# Mutations in a minibinder against a Brevundimonas monooxygenase

The target was the antibiotic biosynthesis monooxygenase of Brevundimonas sp.

Target sequence: MYGLITRLTANPGQREALTELLVGGLAYRPGCLSYIVALDPQTHDGLWVTEVWMDEAAHKASLAMPETKSFTTRGWPMIATMHDTVVTQPVGGLGLD

Starting minibinder: SVAMFFIDVWFSLAYFPDEKTVREAIKLVKEKKKEMPEEGIPIVDKALKLINELLEKAKKTDKNDPKYRKAAMKILNKLQKPMLKLVKIWEANN

A model of the two together, with the target as the first chain:
Amino acid sequence: MYGLITRLTANPGQREALTELLVGGLAYRPGCLSYIVALDPQTHDGLWVTEVWMDEAAHKASLAMPETKSFTTRGWPMIATMHDTVVTQPVGGLGLD
Amino acid sequence: SVAMFFIDVWFSLAYFPDEKTVREAIKLVKEKKKEMPEEGIPIVDKALKLINELLEKAKKTDKNDPKYRKAAMKILNKLQKPMLKLVKIWEANN
Repeated sequence: MYGLITRLTANPGQREALTELLVGGLAYRPGCLSYIVALDPQTHDGLWVTEVWMDEAAHKASLAMPETKSFTTRGWPMIATMHDTVVTQPVGGLGLD
Repeated sequence: SVAMFFIDVWFSLAYFPDEKTVREAIKLVKEKKKEMPEEGIPIVDKALKLINELLEKAKKTDKNDPKYRKAAMKILNKLQKPMLKLVKIWEANN
């Protein structure tokens, strides 16, 4: 499995809209095993995205999909800062069986 | 579209900042420069300078090294506004 943890800061006032795009547009891609969007309770504009993919190739292929491109076209301007994109190696968990 | 082009380059580097992907991004942006209005050329050159800085770092490390990915994202965050401006310039002239 191939994991990603990304911390984002949205533009002021755009966190809710960005969250809706991420949750609604990106949850149902082939090879995606988990896709979780979490608000940062310590900031007005911070959020985390935690992803688990079958493998790296499935994640890379997803970047070419129409669903992904629909998000990036609308969502990219709402991102003030994309912080670390941390790569992980998930070994399992509840909901990943 | 020119918007989709820069978005695709930006996100490919954000997730896959390996040397091969960075070299391909430089090649693609140089080709896109040929289509840009004259007023956009200095901005494309600024973007190419930043992507070349990323290439020099990519040559020396694994793309999944956390220190490298952090440095790469700092460069990519600097690219976003110039690339959005290039999209606006292109749309105003086409």

All structures and binding outcomes described here were computed, and none was measured.

1. According to the structural model, F16Y with T61N increased binding. The binder's loop residue F16 had rested against target E56, H59, K60 and L63. Tyrosine kept that packing and added hydrogen bonds to H59 and the backbone of E56 and K60. Binder position 61 made no lasting contact, so the new hydroxyl was the likelier cause, though it was not tested alone. This candidate became the baseline.

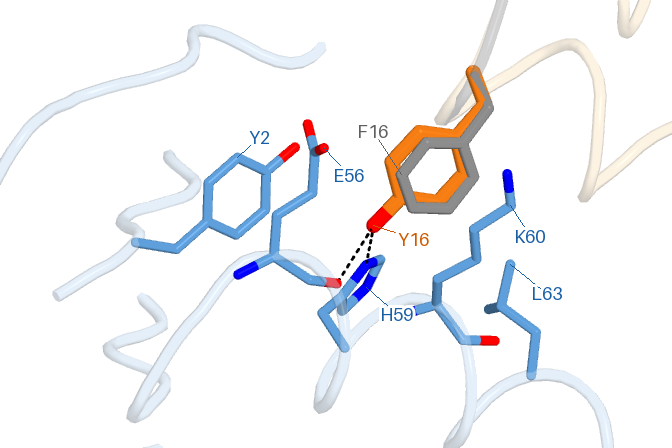
F16Y beside target E56, H59, K60 and L63, with the old side chain gray, the new one orange and target residues blue. The close-ups each come from a single predicted structure, whose polar contacts are dashed; the description keeps to bonds found in a majority of the models.

2. Predicted binding of the D8A and M83L variant resembled that of the baseline, which was retained. In the binder's first helix, A8 traded a salt bridge with target K69 for simple packing. In the fourth helix, L83 lay against target W76 as methionine had. The salt bridge appeared dispensable, at least in this pairing.

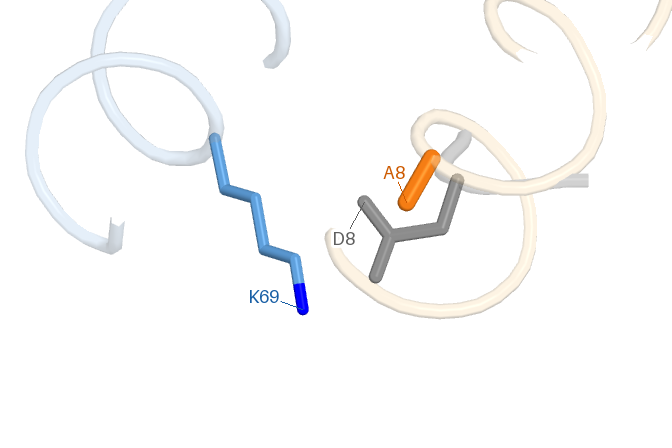
D8A beside target K69.

3. M4Q with L84V left an equally good binder in the prediction, and neither was kept. Binder Q4 still touched target K69 and added a hydrogen bond to target T73, while the smaller V84 still reached target W76. An extra hydrogen bond may yield little when its partners must first give up water.

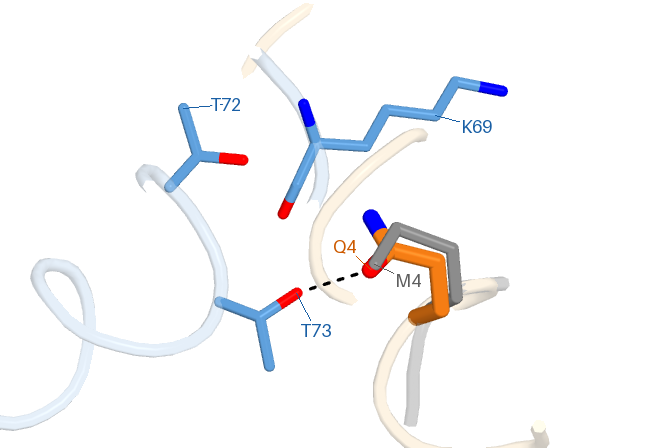
M4Q near target K69, T72 and T73.

4. N64V with N77Y rendered the binder far less potent in the model. Binder V64 still met target V87, and Y77 preserved the hydrogen bond to the target's M82 backbone while packing on T81 and M82. Elsewhere, binder R69 left target V87, and binder Y16 and Q80 each lost a hydrogen bond to the target backbone. The bulky ring may have shifted the binder, but these contacts did not explain so large a decline.

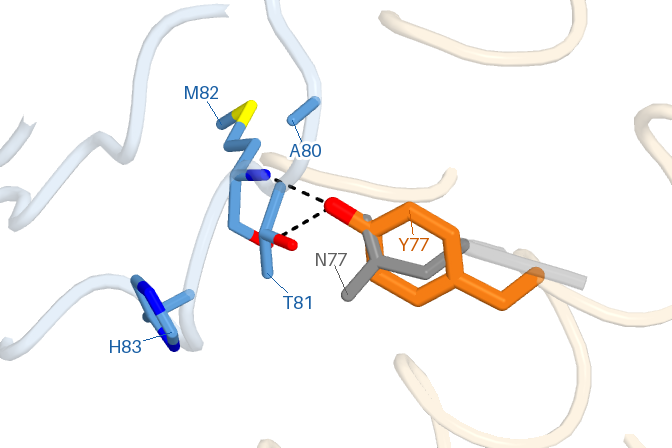
N77Y along target A80, T81, M82 and H83.

5. With F6M and F11D, predicted affinity went down. Binder F11 had packed against target T72 and W76, whereas aspartate only grazed L63 and T72. Binder position 6 lost just a faint contact with W76. Replacing a large nonpolar ring with a short, charged group probably did most of the harm.

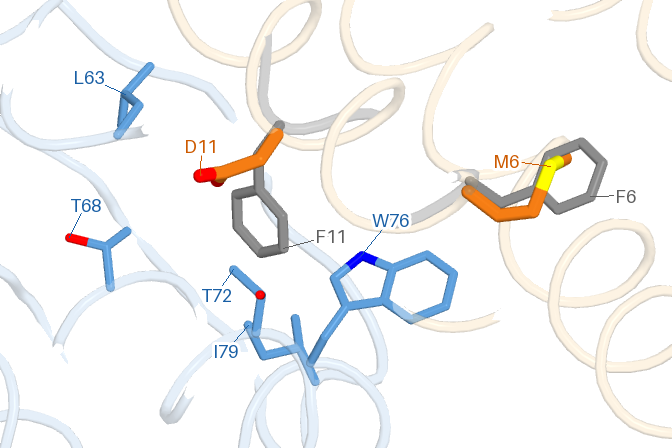
F11D and F6M near target L63, T72, W76 and I79.

6. Y15H with Q80M counted as a loss for predicted binding. In the first helix, binder Y15 had spanned target L4, H59, L63, M82 and T85, but histidine reached only H59 and L63. In the fourth helix, M80 packed on target W76 and I79 but lacked glutamine's hydrogen bonds to their backbone. Either loss could have been responsible.

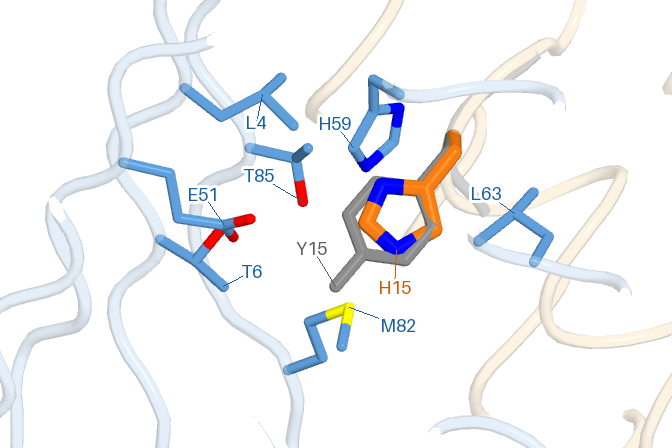
Y15H among target L4, H59, L63, M82 and T85.

7. The model indicated that F6N with M73Y decreased binding. Binder position 6 remained in marginal contact with target W76. Binder M73 had lain along target M82, H83 and D84; tyrosine exchanged D84 for T85, to which it hydrogen-bonded. Binder R69 meanwhile lost target V87, suggesting that the rigid ring disturbed its neighbor.

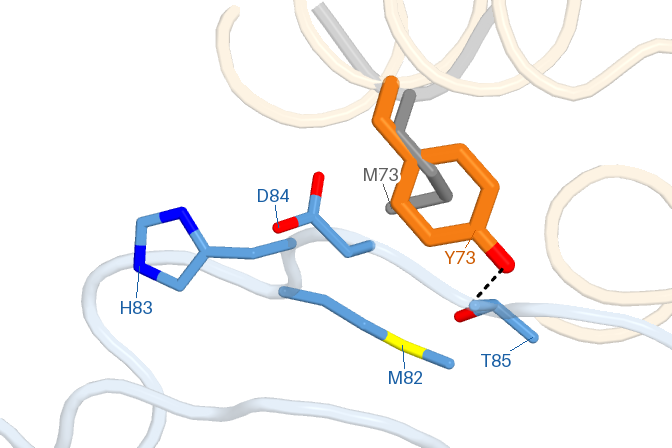
M73Y along target M82, H83, D84 and T85.

8. Predicted binding of the I7A and Q80K variant surpassed that of the baseline. Binder A7 touched target T73 and W76, where isoleucine had touched T72 and W76. Binder K80 kept the hydrogen bonds to the backbone of target W76 and I79 and added packing on I79. A smaller residue at 7 may have let the first helix settle better, but the two effects were not separated. Both mutations entered the baseline, although binder Y16 lost its two bonds to the target backbone.

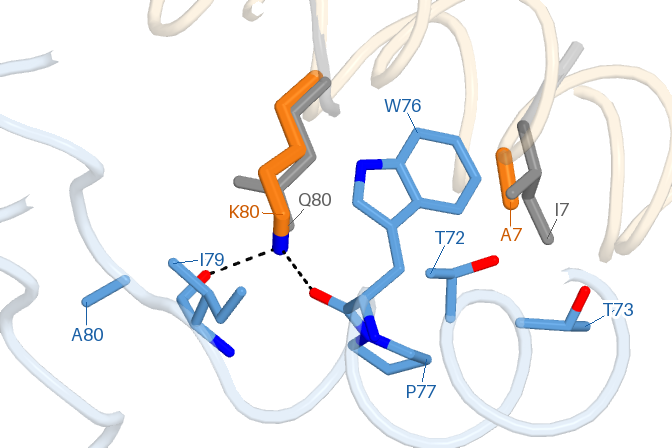
Q80K and I7A around target T72, T73, W76 and I79.

9. Y15M, K63E and N77G together left a weaker predicted binder. Binder M15 retained only target H59 from the tyrosine's broad footprint. In the binder's loop, E63 replaced a salt bridge to target E56 with neighboring negative charges. Binder G77 gave up both target T81 and the hydrogen bond to the M82 backbone. Each was a plausible cause.

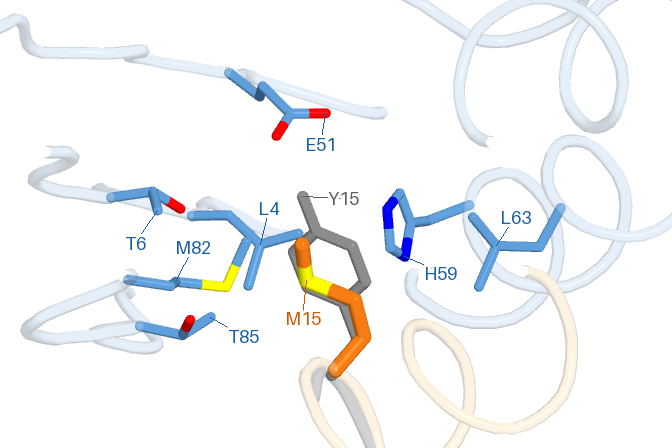
Y15M among target L4, H59, L63 and M82.

10. F11H, N77H and L84V rendered the binder less potent in the prediction. Binder H11 kept target T72 and W76 but lost I79, and V84 kept W76 but lost target P77. Binder H77 preserved the bond to the target's M82 backbone. Since L84V had been tolerated in candidate 3, suspicion fell on the histidines, notably the smaller, more polar ring at 11.

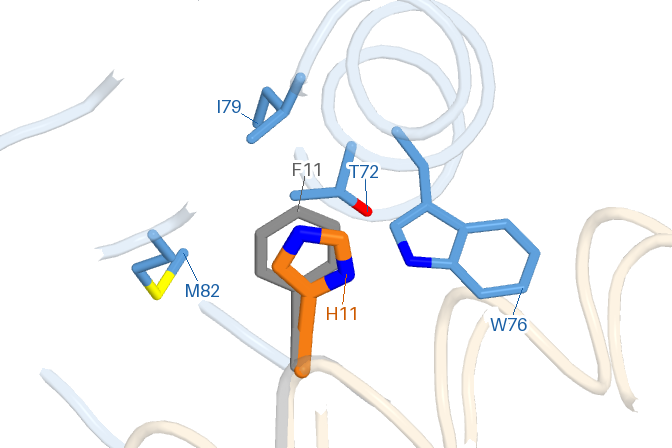
F11H near target T72, W76, I79 and M82.

11. Computed affinity fell with R69I and K80R. In the fourth helix, binder R69 had hydrogen-bonded to both the side chain and backbone of target T85 while packing on T85 and V87. Isoleucine, which has no polar tip, touched only target D84. Binder R80 left target W76 and bonded to target N11 and the backbone of P77 and I79. The new bonds apparently did not compensate.

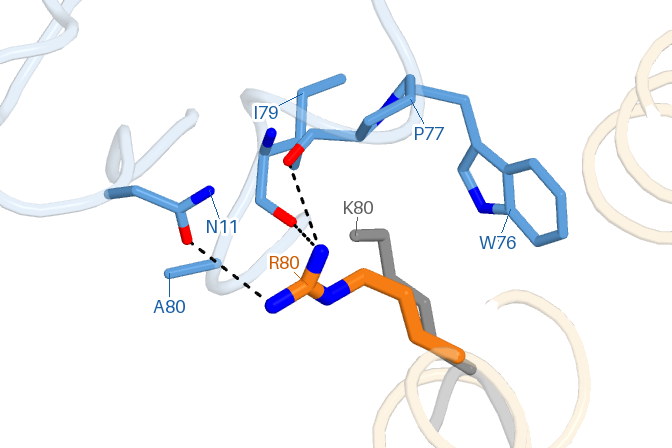
K80R near target N11, W76, P77 and I79.

12. F6A with R69Y amounted to a large loss in predicted binding. Binder A6 still touched target W76, though with much less surface than phenylalanine could offer. Binder Y69 bonded to target T85 but lost its backbone and V87, and binder N64 also left V87. A single hydroxyl seemed a poor substitute for arginine's several donors, although F6A may have contributed.

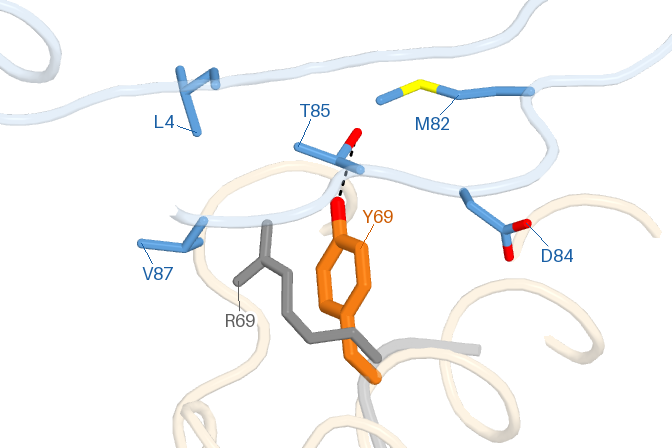
R69Y beside target D84, T85 and V87.

13. In the model, Y16H with R69L reduced binding. Binder H16 hydrogen-bonded to target E56 and H59 and exchanged L63 for Y2, while binder D18 gained a salt bridge to target K60. Binder L69, however, scarcely reached target T85 and V87. As with the other replacements of R69, binder N64 lost V87, which suggested that arginine helped seat this end of the interface.

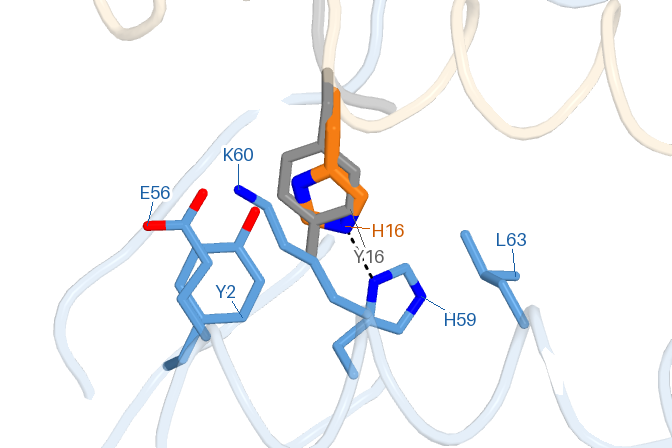
Y16H among target Y2, E56, H59, K60 and L63.

14. Predicted binding of the M4W, K63Y and K80Y variant trailed far behind the baseline. Binder W4 still met target K69, and Y63 reduced the salt bridge with target E56 to a hydrogen bond. Binder Y80 kept the backbone bonds and added packing on target A80. However, binder N64, R69 and N77 lost packing on target V87, T85 and T81, respectively. The added bulk may have pried the binder from that strand.

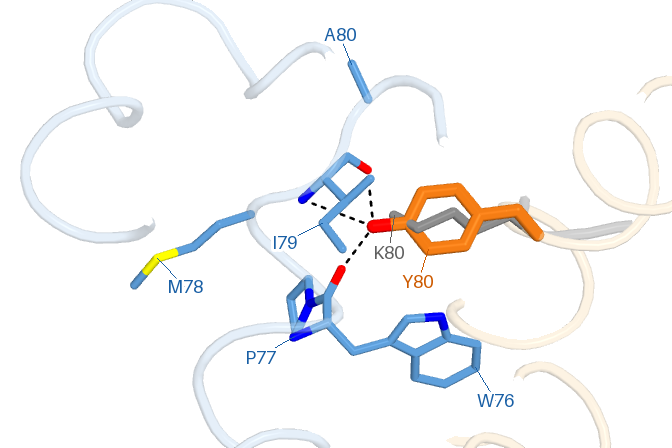
K80Y beside target W76, I79 and A80.

15. Y16Q with K63S left the binder weaker in the prediction. Binder Q16 touched only target K60, giving up E56, L63 and the hydrogen bond to H59. Binder S63 lost the salt bridge to target E56. Both mutations loosened the hold on the same target helix, which probably explained the decline.

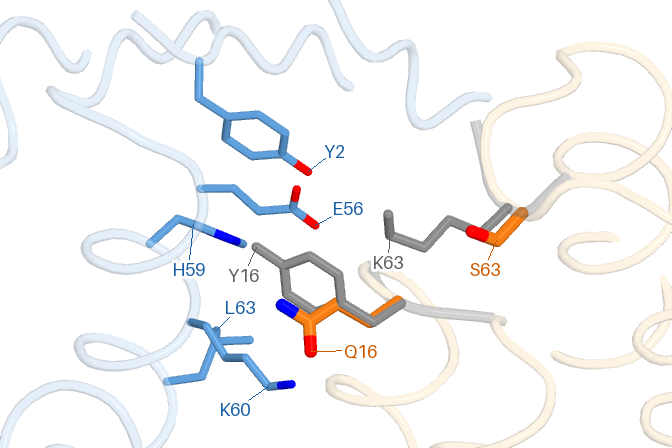
Y16Q and K63S near target E56, H59, K60 and L63.

16. N52K, K80Q and P82L made the binder more potent in the model, and all were carried forward. The restored binder Q80 kept the bonds to the backbone of target W76 and I79 but no longer packed on I79. Binder positions 52 and 82 had no lasting target contact before or after, so contacts did not explain the gain. Proline disrupts helical hydrogen bonding, and its removal may have steadied the fourth helix. The return to glutamine also hinted that I7A had mattered more in candidate 8.

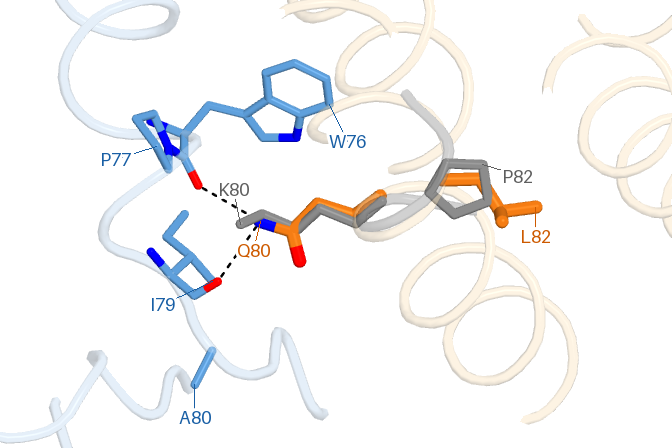
K80Q and P82L, shown with target W76, P77, I79 and A80.

17. With A7F and D8E, predicted affinity dropped. Binder F7 reached target T68, F71, T72 and W76, while E8 abandoned the salt bridge with target K69 and touched target A64. Binder F11 moved from target T72 toward L63 and F71, and binder A14 lost a backbone hydrogen bond to target T85. Because the salt bridge had seemed dispensable in candidate 2, displacement of the first helix by the large ring was the likelier cause.

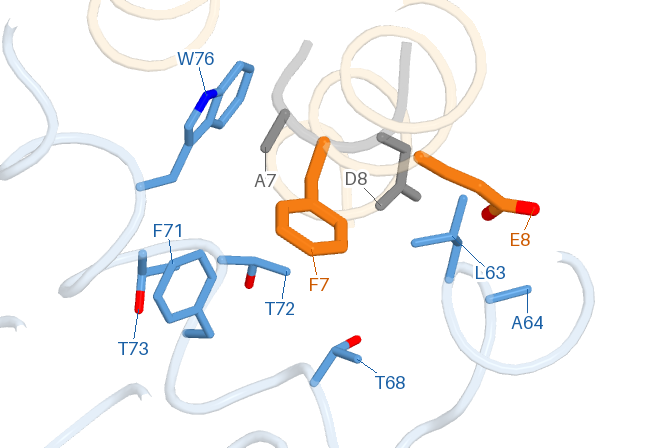
A7F and D8E near target A64, T68, F71, T72 and W76.

The best design was candidate 16, which carried I7A, F16Y, N52K, T61N and P82L. Its interface was modelled with confidence, and its predicted binding far exceeded that of the starting design.

Final sequence: SVAMFFADVWFSLAYYPDEKTVREAIKLVKEKKKEMPEEGIPIVDKALKLIKELLEKAKKNDKNDPKYRKAAMKILNKLQKLMLKLVKIWEANN

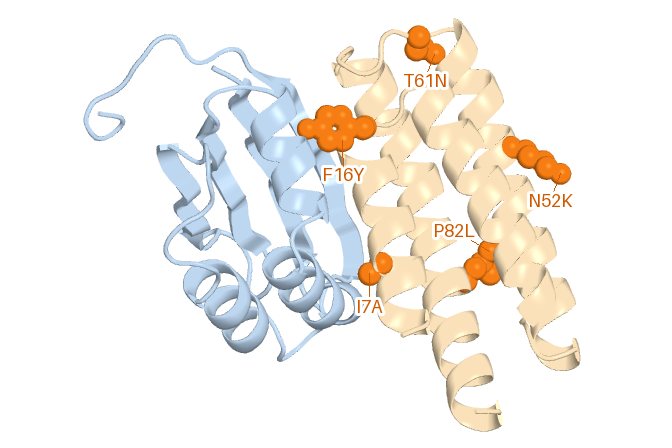
The final complex, with the target pale blue, the binder pale orange and side chains that differ from the start as orange spheres.

Because the mutations came in groups, preferences at single positions remained inferences. The predictions favored a largely nonpolar cradle for target W76, including binder F6, W10, F11, M83 and L84, with a small residue at 7. Binder Q80 or K80 added hydrogen bonds to the nearby target backbone. Against the target helix bearing E56, H59 and L63, they favored tyrosines at binder 15 and 16 and a lysine at 63 to pair with E56. Along the target strand from T81 to V87, they favored binder R69, a flexible M73 and a compact, polar N77.

Binder positions 4, 8, 83 and 84 tolerated modest changes, and leucine in place of proline at 82 accompanied a predicted gain. The predictions disfavored polar residues at binder 11, smaller side chains at 15 and 16, loss of the positive charge at 63 or 69, and new aromatic rings at 7, 73, 77 or 80.